The target was zymogen granule membrane protein 16-like from Monodelphis domestica.

Target sequence: MLALALLALLCVSAESVQPRESSYNGEYGGEGGEPFSHSGNQLDGPITAIRIRVNRYYIVGLQVRYGKEWSNYVGGSQGNLEEILLFPGESIIHVSGRYKYHVLQLVFVTDMGRYLLFGKATGTSFNAAPLYPNTVLRFLSGRSGSLINAIGFHWDAYPQ

Starting nanobody, numbered sequentially along the chain: QVQLVESGGGSVQAGGSLRLSCAASGQGVDIAIWGWFRQAPGKEREGVAALNTGSGKTYYADSVKGRFTVSLDNAKNTVYLQMNSLKPEDTALYYCAAVSLASLLNKRDSRFAYWGQGTQVTVSA

Backbone model:
């Protein structure tokens, strides 16, 4: 009686179908200002803090910490700088906001259930969320000058 | 209005343990998220550990996973940070912070609105 080794059942290397994990929403705002992108900054790690400068009417400027390293500041100098810290492993899973020719409001929603609000509820609304499950906000891009003219959101898997 | 008071800081040799406490007092404010932050001299403030009171989920910085444990005593309205296997790089001023339940449930601005004054932890080699 021959026992066929079922261990010769092939370890067919499962052809891994790589699901798409990156997605983009934007650009929200106007066409003025100069482009900026944090695509290189994402190599320093996940978003761990966000600074937003606001005045009475606008989102004026921003700076984001990736891992332990801050991006260059973009935008203008007129207004109050507000900072939020994210806990390790806390990720932004949704962004809503308002715009016209400039960005007027940003609301970051985290997987801890936090709502982190900047600016005023006026102008055209937008909602940005990842297209793929289990992806989070990895970096920002947009346009800036004396204000934040436009913003876009880049979603991907949490960095390992 | 909620007031947070940290205690339990001090000096310890590397490999030692400390337990930090943060007691909340004040009228009628339920805490939704307890957070521990730290800031070492010349460095930026960083999140260390957090606890969501509704889900019971905890969060830890990679540098402290397996060594630090956050826990809650609801009866005393007090959160703890048990710090084991302490290293010199854990030396910092440790802050307790809180997000109210009302701000979470109402989907309002949920920044950490309440902060303690901090308690010093010093770990010598």
């Amino acid at each position: 009686m021959l026992a066929l080794a079922l261990l010769a059942l092939l370890c067919v290397s499962a052809e891994s179908v790589q699901p798409r994990e990156s997605s983009y929403n934007g650009e929200y705002g106007g066409e003025g200002g100069e482009p900026f992108s944090h695509s290189g900054n994402q190599l320093d790690g996940p978003i761990t803090a966000i600074r937003i400068r606001v005045n009475r009417y606008y989102i004026v400027g921003l700076q984001v910490r990736y891992g332990k390293e801050w991006s260059n500041y973009v935008g203008g100098s007129q207004g109050n700088l507000e900072e939020i810290l994210l806990f390790p492993g806390e990720s932004i899973i949704h962004v809503s906001g308002r715009y016209k020719y400039h960005v007027l409001q940003l609301v970051f929603v985290t997987d801890m259930g936090r709502y982190l609000l900047f600016g005023k509820a006026t102008g055209t609304s937008f909602n940005a969320a990842p297209l793929y499950p289990n992806t989070v906000l990895r970096f920002l891009s947009g346009r800036s000058g004396s204000l934040i003219n436009a913003i876009g959101f880049h979603w991907d898997a949490y960095p390992q | 209005q909620v007031q947070l008071v940290e205690s339990g800081g001090g000096s310890v040799q590397a490999g030692g343990s400390l337990r930090l406490s943060c007691a909340a007092s004040g009228q009628g404010v339920d805490i939704a998220i307890w957070g521990w932050f730290r800031q070492a001299p010349g460095k930026e403030r960083e999140g260390v550990a957090a606890l969501n009171t509704g889900s019971g989920k905890t969060y830890y910085a990679d540098s402290v996973k397996g060594r630090f444990t956050v826990s809650l005593d609801n009866a005393k309205n007090t959160v703890y940070l048990q710090m084991n296997s302490l290293k010199p790089e854990d030396t910092a001023l440790y802050y307790c912070a809180a997000v109210s339940l009302a701000s979470l449930l109402n989907k309002r601005d949920s920044r950490f609105a309440y902060w303690g004054q901090g308690t010093q932890v010093t770990v010598s080699a």

All structures and outcomes were computed rather than measured, with each effect judged by comparing how the predicted interfaces scored.

The first trial paired G35A in CDR1 with G54R in CDR2. Gly35 only grazed the target's Phe87, and Gly54 had no consistent partner. The result was a predicted gain, and this variant became the working design. Ala35 rested against Phe87, while Arg54 made no lasting contact. The binder's Phe112 left Phe87, and its Asp109 lost a hydrogen bond to the backbone of target Leu117. Neither mutation could be credited alone.

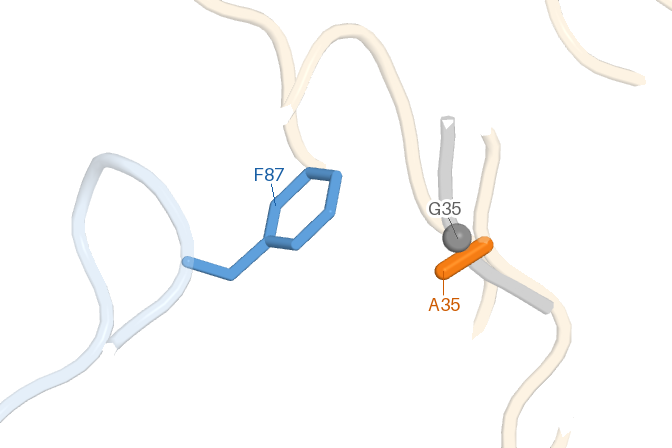
G35A beside target Phe87, with the old side chain in gray, the new one in orange and target residues in blue. These views use one predicted model apiece and draw its polar contacts as dashes; the text goes by what most predictions agree on, which may be fewer bonds.

Trial 2 combined A50V in CDR2 with S110E in CDR3. Ala50 lay against target Phe87; Ser110 touched target Arg114 and hydrogen-bonded to the backbone of Tyr115. The pair was superior by the score and was carried forward. Val50 met target Pro88 and Met112 instead, while Glu110 kept the main-chain bond to Tyr115 and lay along both Arg114 and Tyr115. A longer, acidic side chain may have suited the neighborhood of an arginine, though the valine could also have contributed.

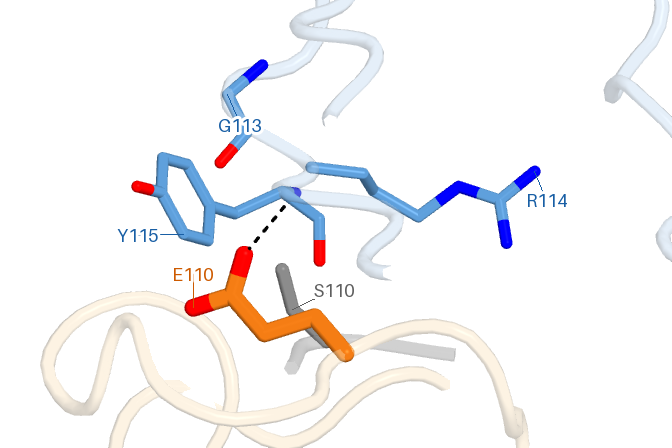
S110E with target Gly113, Arg114 and Tyr115.

Next came I33Y in CDR1 and Y59W in CDR2. Ile33 sat against target Phe87 and Met112, and Tyr59 covered target Pro88, Gly89 and Met112. The calculation strongly disfavored the variant, and the working design stood. No reliable binding arrangement emerged. Both mutations added bulk against the same target loop, so crowding was a plausible cause.

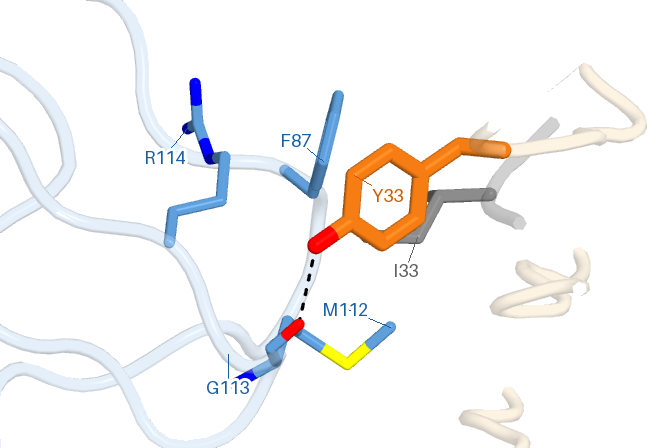
I33Y with target Phe87, Met112, Gly113 and Arg114.

In trial 4, Y59F removed the hydroxyl from the ring over target Pro88, and R111G removed a CDR3 side chain. Arg111 had formed a salt bridge with target Glu82, leaned on Ile84 and Phe118, and hydrogen-bonded to the Leu117 backbone. A large predicted loss followed, and both mutations were dropped. The nanobody could not be placed with confidence. Losing so well connected an arginine seemed the likelier cause, but the hydroxyl was not tested separately.

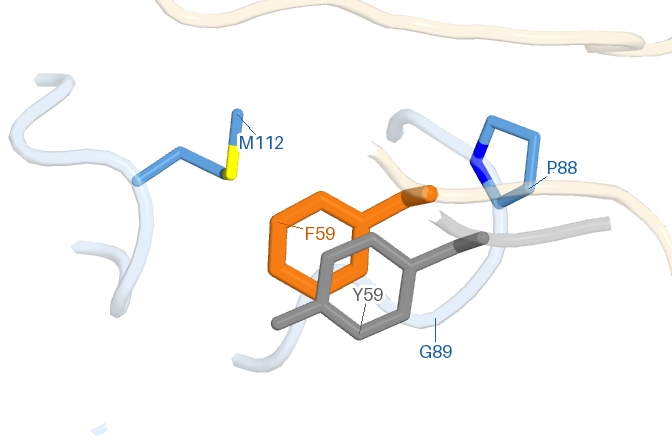
Y59F with target Pro88, Gly89 and Met112.

Trial 5 brought V50L and D109Q. Val50 contacted target Pro88 and Met112, whereas Asp109 in CDR3 only brushed target Tyr115 and Leu117. Together the mutations were predicted to be highly damaging and were discarded. The modelled complex was too uncertain to read, though leucine may have been too long for the space beside Pro88.

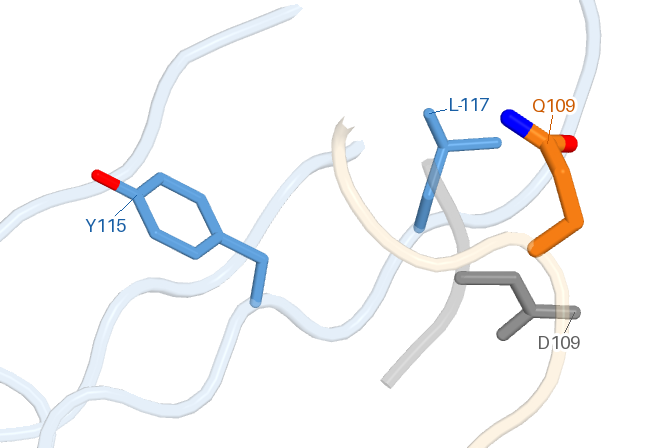
D109Q with target Tyr115 and Leu117.

Trial 6 made a single mutation, V99I, at a CDR3 residue resting on target Phe87. It was far inferior by the score, so valine stayed. Ile99 kept Phe87 and reached target Arg114, and the binder gained hydrogen bonds from Glu44 to target Trp70 and from the Glu110 backbone to Arg114. These contacts did not explain the loss, a reminder that touching more of the target need not mean a better fit.

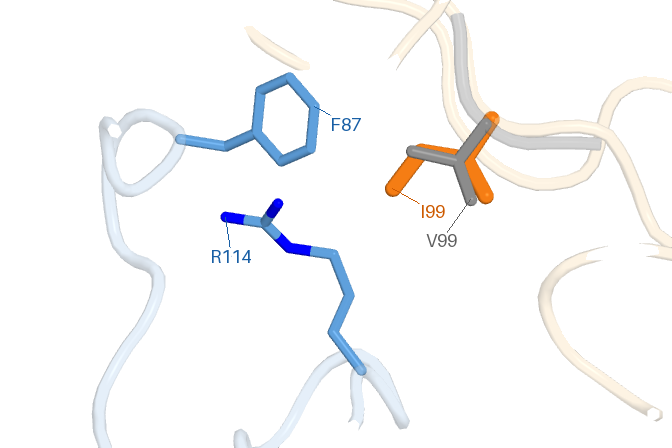
V99I with target Phe87 and Arg114.

R108Y and E110L, both in CDR3, made up trial 7. Arg108 skimmed target Tyr115, while Glu110 lay against Arg114 and Tyr115 and paired with the latter's backbone. The combination was expected to hurt badly and was not kept. Tyr108 found no stable partner. Leu110 retained the packing but lacked the main-chain hydrogen bond, and the binder's Ile33 came off target Met112. Nonpolar contact alone was perhaps a poor substitute for backbone pairing and a negative charge beside this strand.

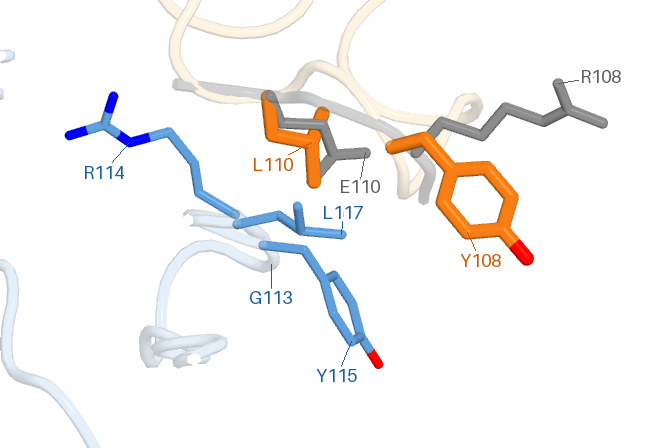
E110L and R108Y with target Gly113, Arg114, Tyr115 and Leu117.

Trial 8 joined V50L to E110D, lengthening the residue on target Pro88 and Met112 and shortening the one on target Arg114 and Tyr115. The predicted loss was large, and the working design was unchanged. The nanobody shifted: Leu50 touched Phe87 and Met112 on the target, while the binder's Ile33 left both for Arg114. Asp110 kept its backbone bond but no longer lay against Arg114. Both Leu50 variants had fared poorly, suggesting a size limit, although each carried another mutation.

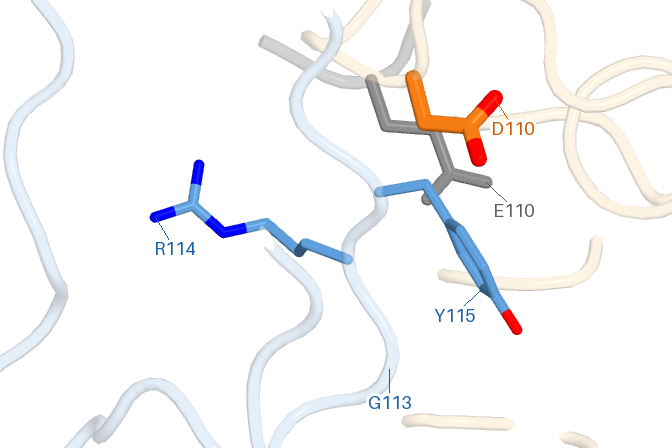
E110D with target Gly113, Arg114 and Tyr115.

Trial 9 placed aromatic rings side by side with R108F and D109Y. Both original residues made only glancing contact with target Tyr115, and Asp109 also with Leu117. The pair was predicted to be tolerated, without clear benefit, and was not adopted. Phe108 hardly reached those residues and Tyr109 made no lasting contact, although the binder's Ala113 picked up target Phe87. The mutated positions probably lay too far toward the rim to matter much.

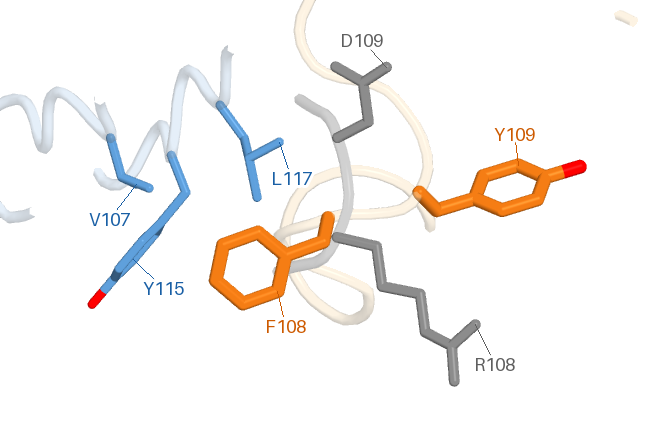
R108F and D109Y with target Val107, Tyr115 and Leu117.

In trial 10, A35G removed the methyl group resting on target Phe87, restoring the starting residue. The calculation favored it, and it entered the working design. Gly35 scarcely met the ring, but the binder's Val50 and Ala97 both now packed against it, suggesting that the vacated space let Phe87 settle among them. The first trial's gain may therefore have come from Arg54, or alanine may have suited only the earlier surroundings.

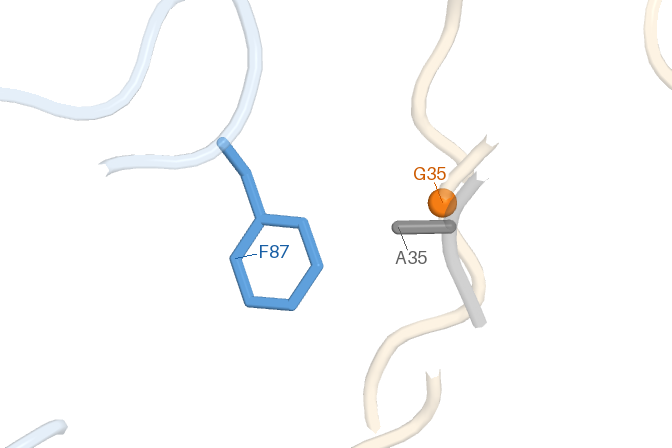
A35G with target Phe87.

Trial 11 altered CDR3 with L104Q and R111L. Leu104 leaned on target Arg114, and Arg111 bridged to target Glu82 while lying across Ile84, Leu116 and Phe118. This variant was markedly inferior by the score and was set aside. Gln104 touched target Gly113 and hydrogen-bonded to the Met112 backbone, while Leu111 touched only Tyr115. Leucine cannot form a salt bridge, and leaving the Glu82 site probably accounted for much of the loss.

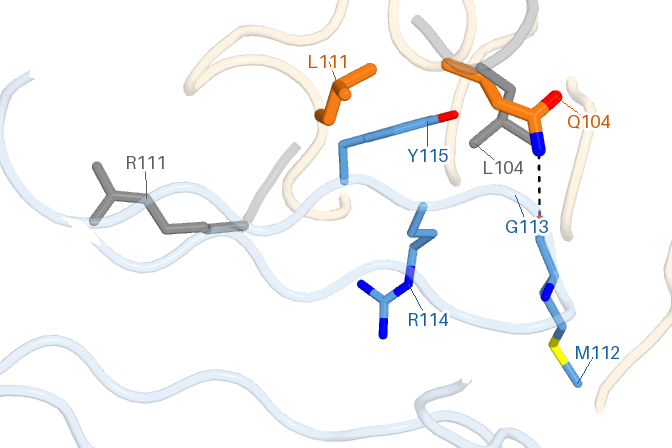
R111L and L104Q with target Met112, Gly113, Arg114 and Tyr115, the old binder superimposed on the new pose.

Trial 12 combined A50V's reversal, V50A, with R111K. Val50 contacted target Phe87, Pro88 and Met112, and Arg111 occupied the site beside target Glu82. The pair was predicted to be advantageous, and both mutations joined the working design. Ala50 still met Phe87 and Pro88. Lys111 preserved the salt bridge and the packing with target Ile84, Leu116 and Phe118, adding a main-chain hydrogen bond to Arg114 and a bond to the Leu117 backbone. Lysine, like arginine, offers a nonpolar stem with a positive tip, which appeared to suit this site, though its share of the gain was not isolated.

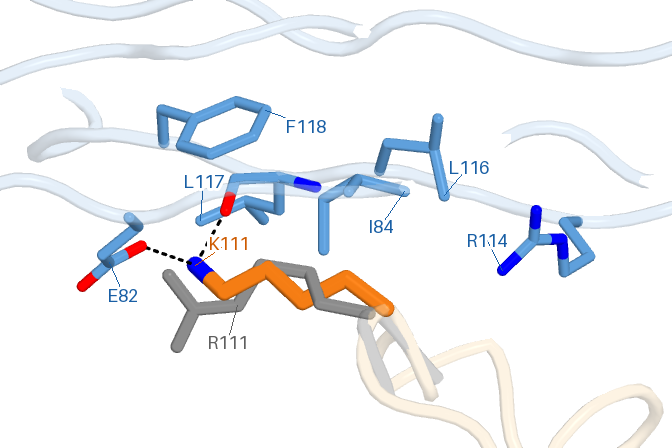
R111K with target Glu82, Ile84, Arg114, Leu116, Leu117 and Phe118.

G35R and L104V followed in trial 13. Gly35 lay just within reach of target Phe87, and Leu104 rested on target Arg114. The mutations were expected to hurt severely, and neither was retained. No dependable complex was predicted. Since even alanine had been inferior to glycine in trial 10, arginine probably lacked room at position 35.

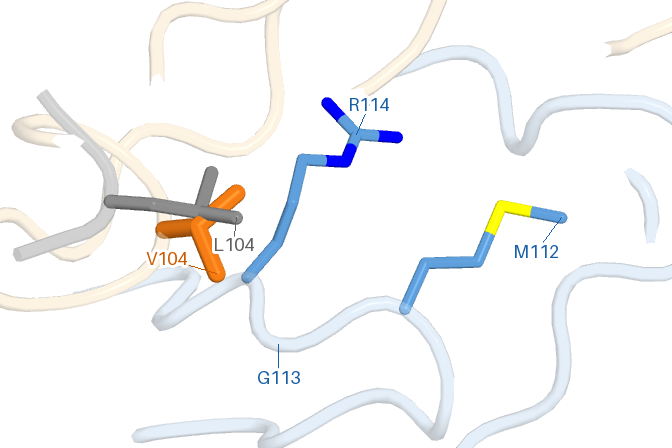
L104V with target Met112, Gly113 and Arg114, the variant superimposed on the earlier design's pose.

Trial 14 introduced Y59L, at the ring covering target Pro88, Gly89 and Met112, and L104Y, at the residue on target Arg114. The outcome was a predicted loss, so the working design remained. Leu59 kept the same partners, whereas Tyr104 traded Arg114 for Gly113, and the binder's Ala97 came away from target Phe87. Leucine may have covered the loop less well than a flat ring, or the lost packing may have mattered.

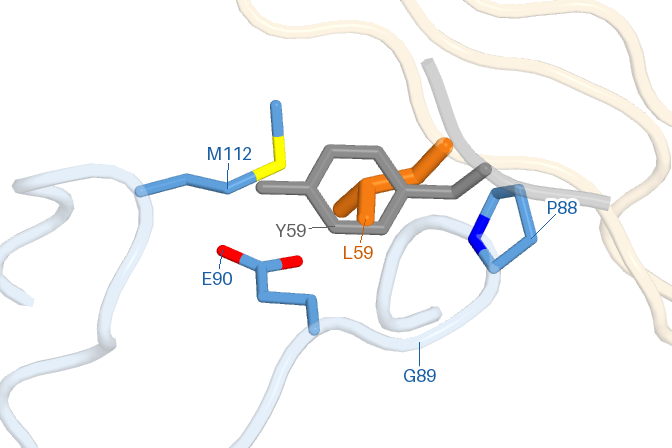
Y59L with target Pro88, Gly89, Glu90 and Met112.

Trial 15 applied A50V and Y59D. Ala50 touched target Phe87 and Pro88, and Tyr59 spanned target Pro88, Gly89 and Met112. Heavily disfavored by the calculation, the pair went no further. Val50 met Phe87 and Met112, but Asp59 held no consistent contact, and the binder's Lys111 lost its main-chain bond to target Arg114. Valine had served in earlier working designs, so suspicion fell mainly on the short, charged aspartate facing a largely nonpolar patch.

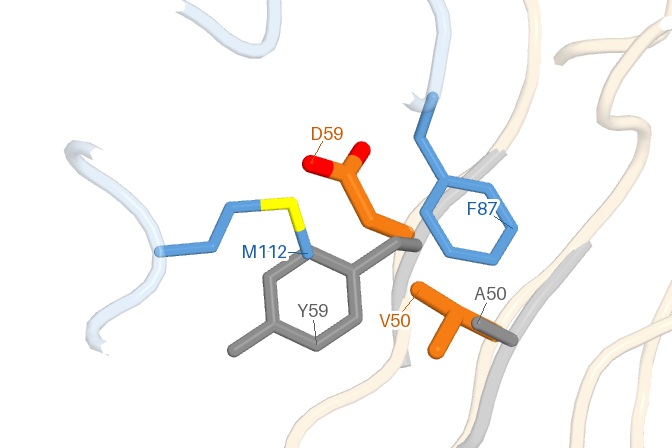
A50V and Y59D with target Phe87 and Met112, the old binder superimposed on the new pose.

In trial 16, N52F in CDR2 accompanied D109I. Asn52 grazed target Met112, and Asp109 by now rested on target Leu117. The score was essentially unchanged, and the mutations were not taken up. Phe52 packed against Met112, Ile109 lost touch with Leu117, and the binder's Ile33 and Lys111 gave up contacts with target Arg114. Gains and losses may have cancelled, or neither position mattered greatly.

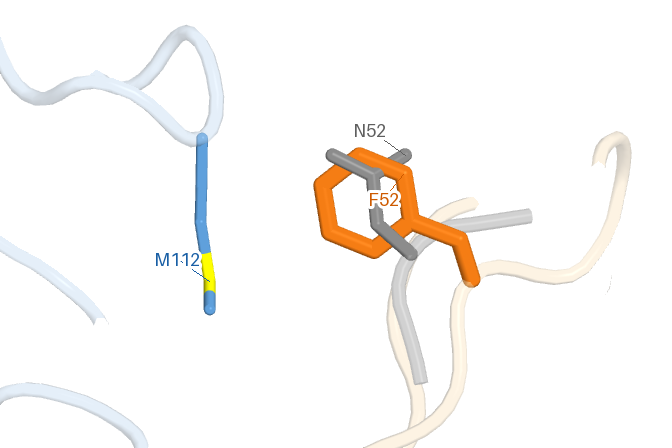
N52F with target Met112.

Trial 17 changed CDR1 through I33Q and G35L. Ile33 contacted target Phe87, Met112 and Arg114, while Gly35 lightly brushed Phe87. The pair was predicted to be very damaging and was rejected. The nanobody's placement was uncertain, so the cause could only be inferred: a polar amide against nonpolar residues, too much bulk beside Phe87, or both.

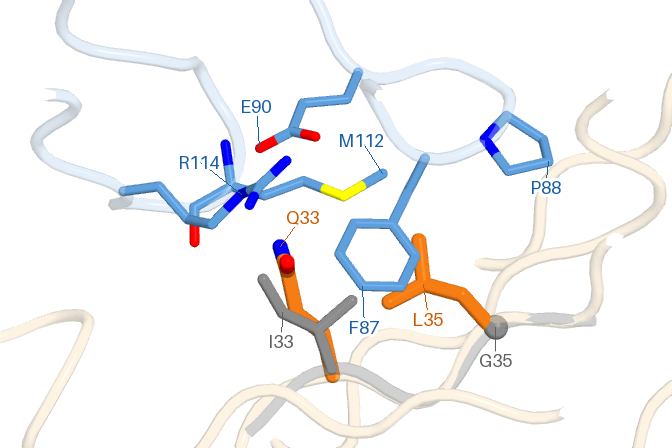
I33Q and G35L with target Phe87, Pro88, Glu90, Met112 and Arg114, the variant superimposed on the earlier design's pose.

The best design overall came from trial 12 and differed from the start by G54R, S110E and R111K. It was far superior to the starting nanobody by the score, and its interface was predicted with confidence.

Final sequence: QVQLVESGGGSVQAGGSLRLSCAASGQGVDIAIWGWFRQAPGKEREGVAALNTRSGKTYYADSVKGRFTVSLDNAKNTVYLQMNSLKPEDTALYYCAAVSLASLLNKRDEKFAYWGQGTQVTVSA

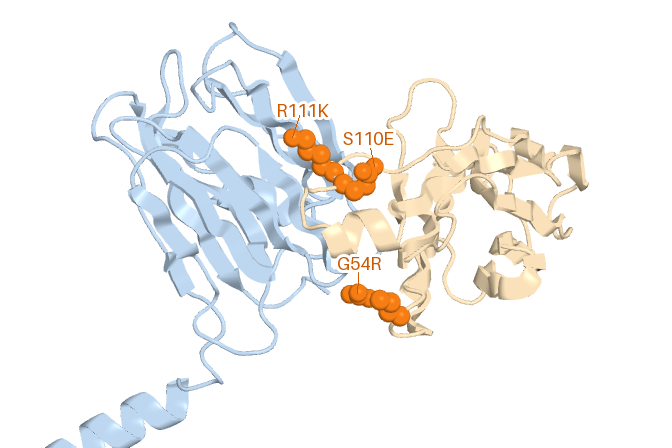
The whole final complex, with the target in pale blue, the binder in pale orange and side chains that differ from the start as orange spheres.

Taken together, the predictions favored a close-fitting nonpolar cradle for target Phe87, built from the binder's Ile33, Phe37, Ala50, Ala97 and Val99, with glycine leaving room at 35 and tyrosine at 59 covering target Pro88, Gly89 and Met112. Along the target strand bearing Arg114 and Tyr115, they favored leucine at binder position 104, glutamate at 110 and a long, positive side chain at 111 that could cross target Ile84, Leu116 and Phe118 to reach Glu82. The framework, never mutated, added Arg45 and Trp115 against target Leu85, Glu44 bonded to target Trp70, and Glu46 paired with target Lys68. Binder positions 52, 108 and 109 appeared more permissive. The calculation disfavored isoleucine at 99 and, on evidence from paired mutations, bulk at 35, leucine at 50, replacement of Ile33, Tyr59 or Leu104, and loss of the positive charge at 111.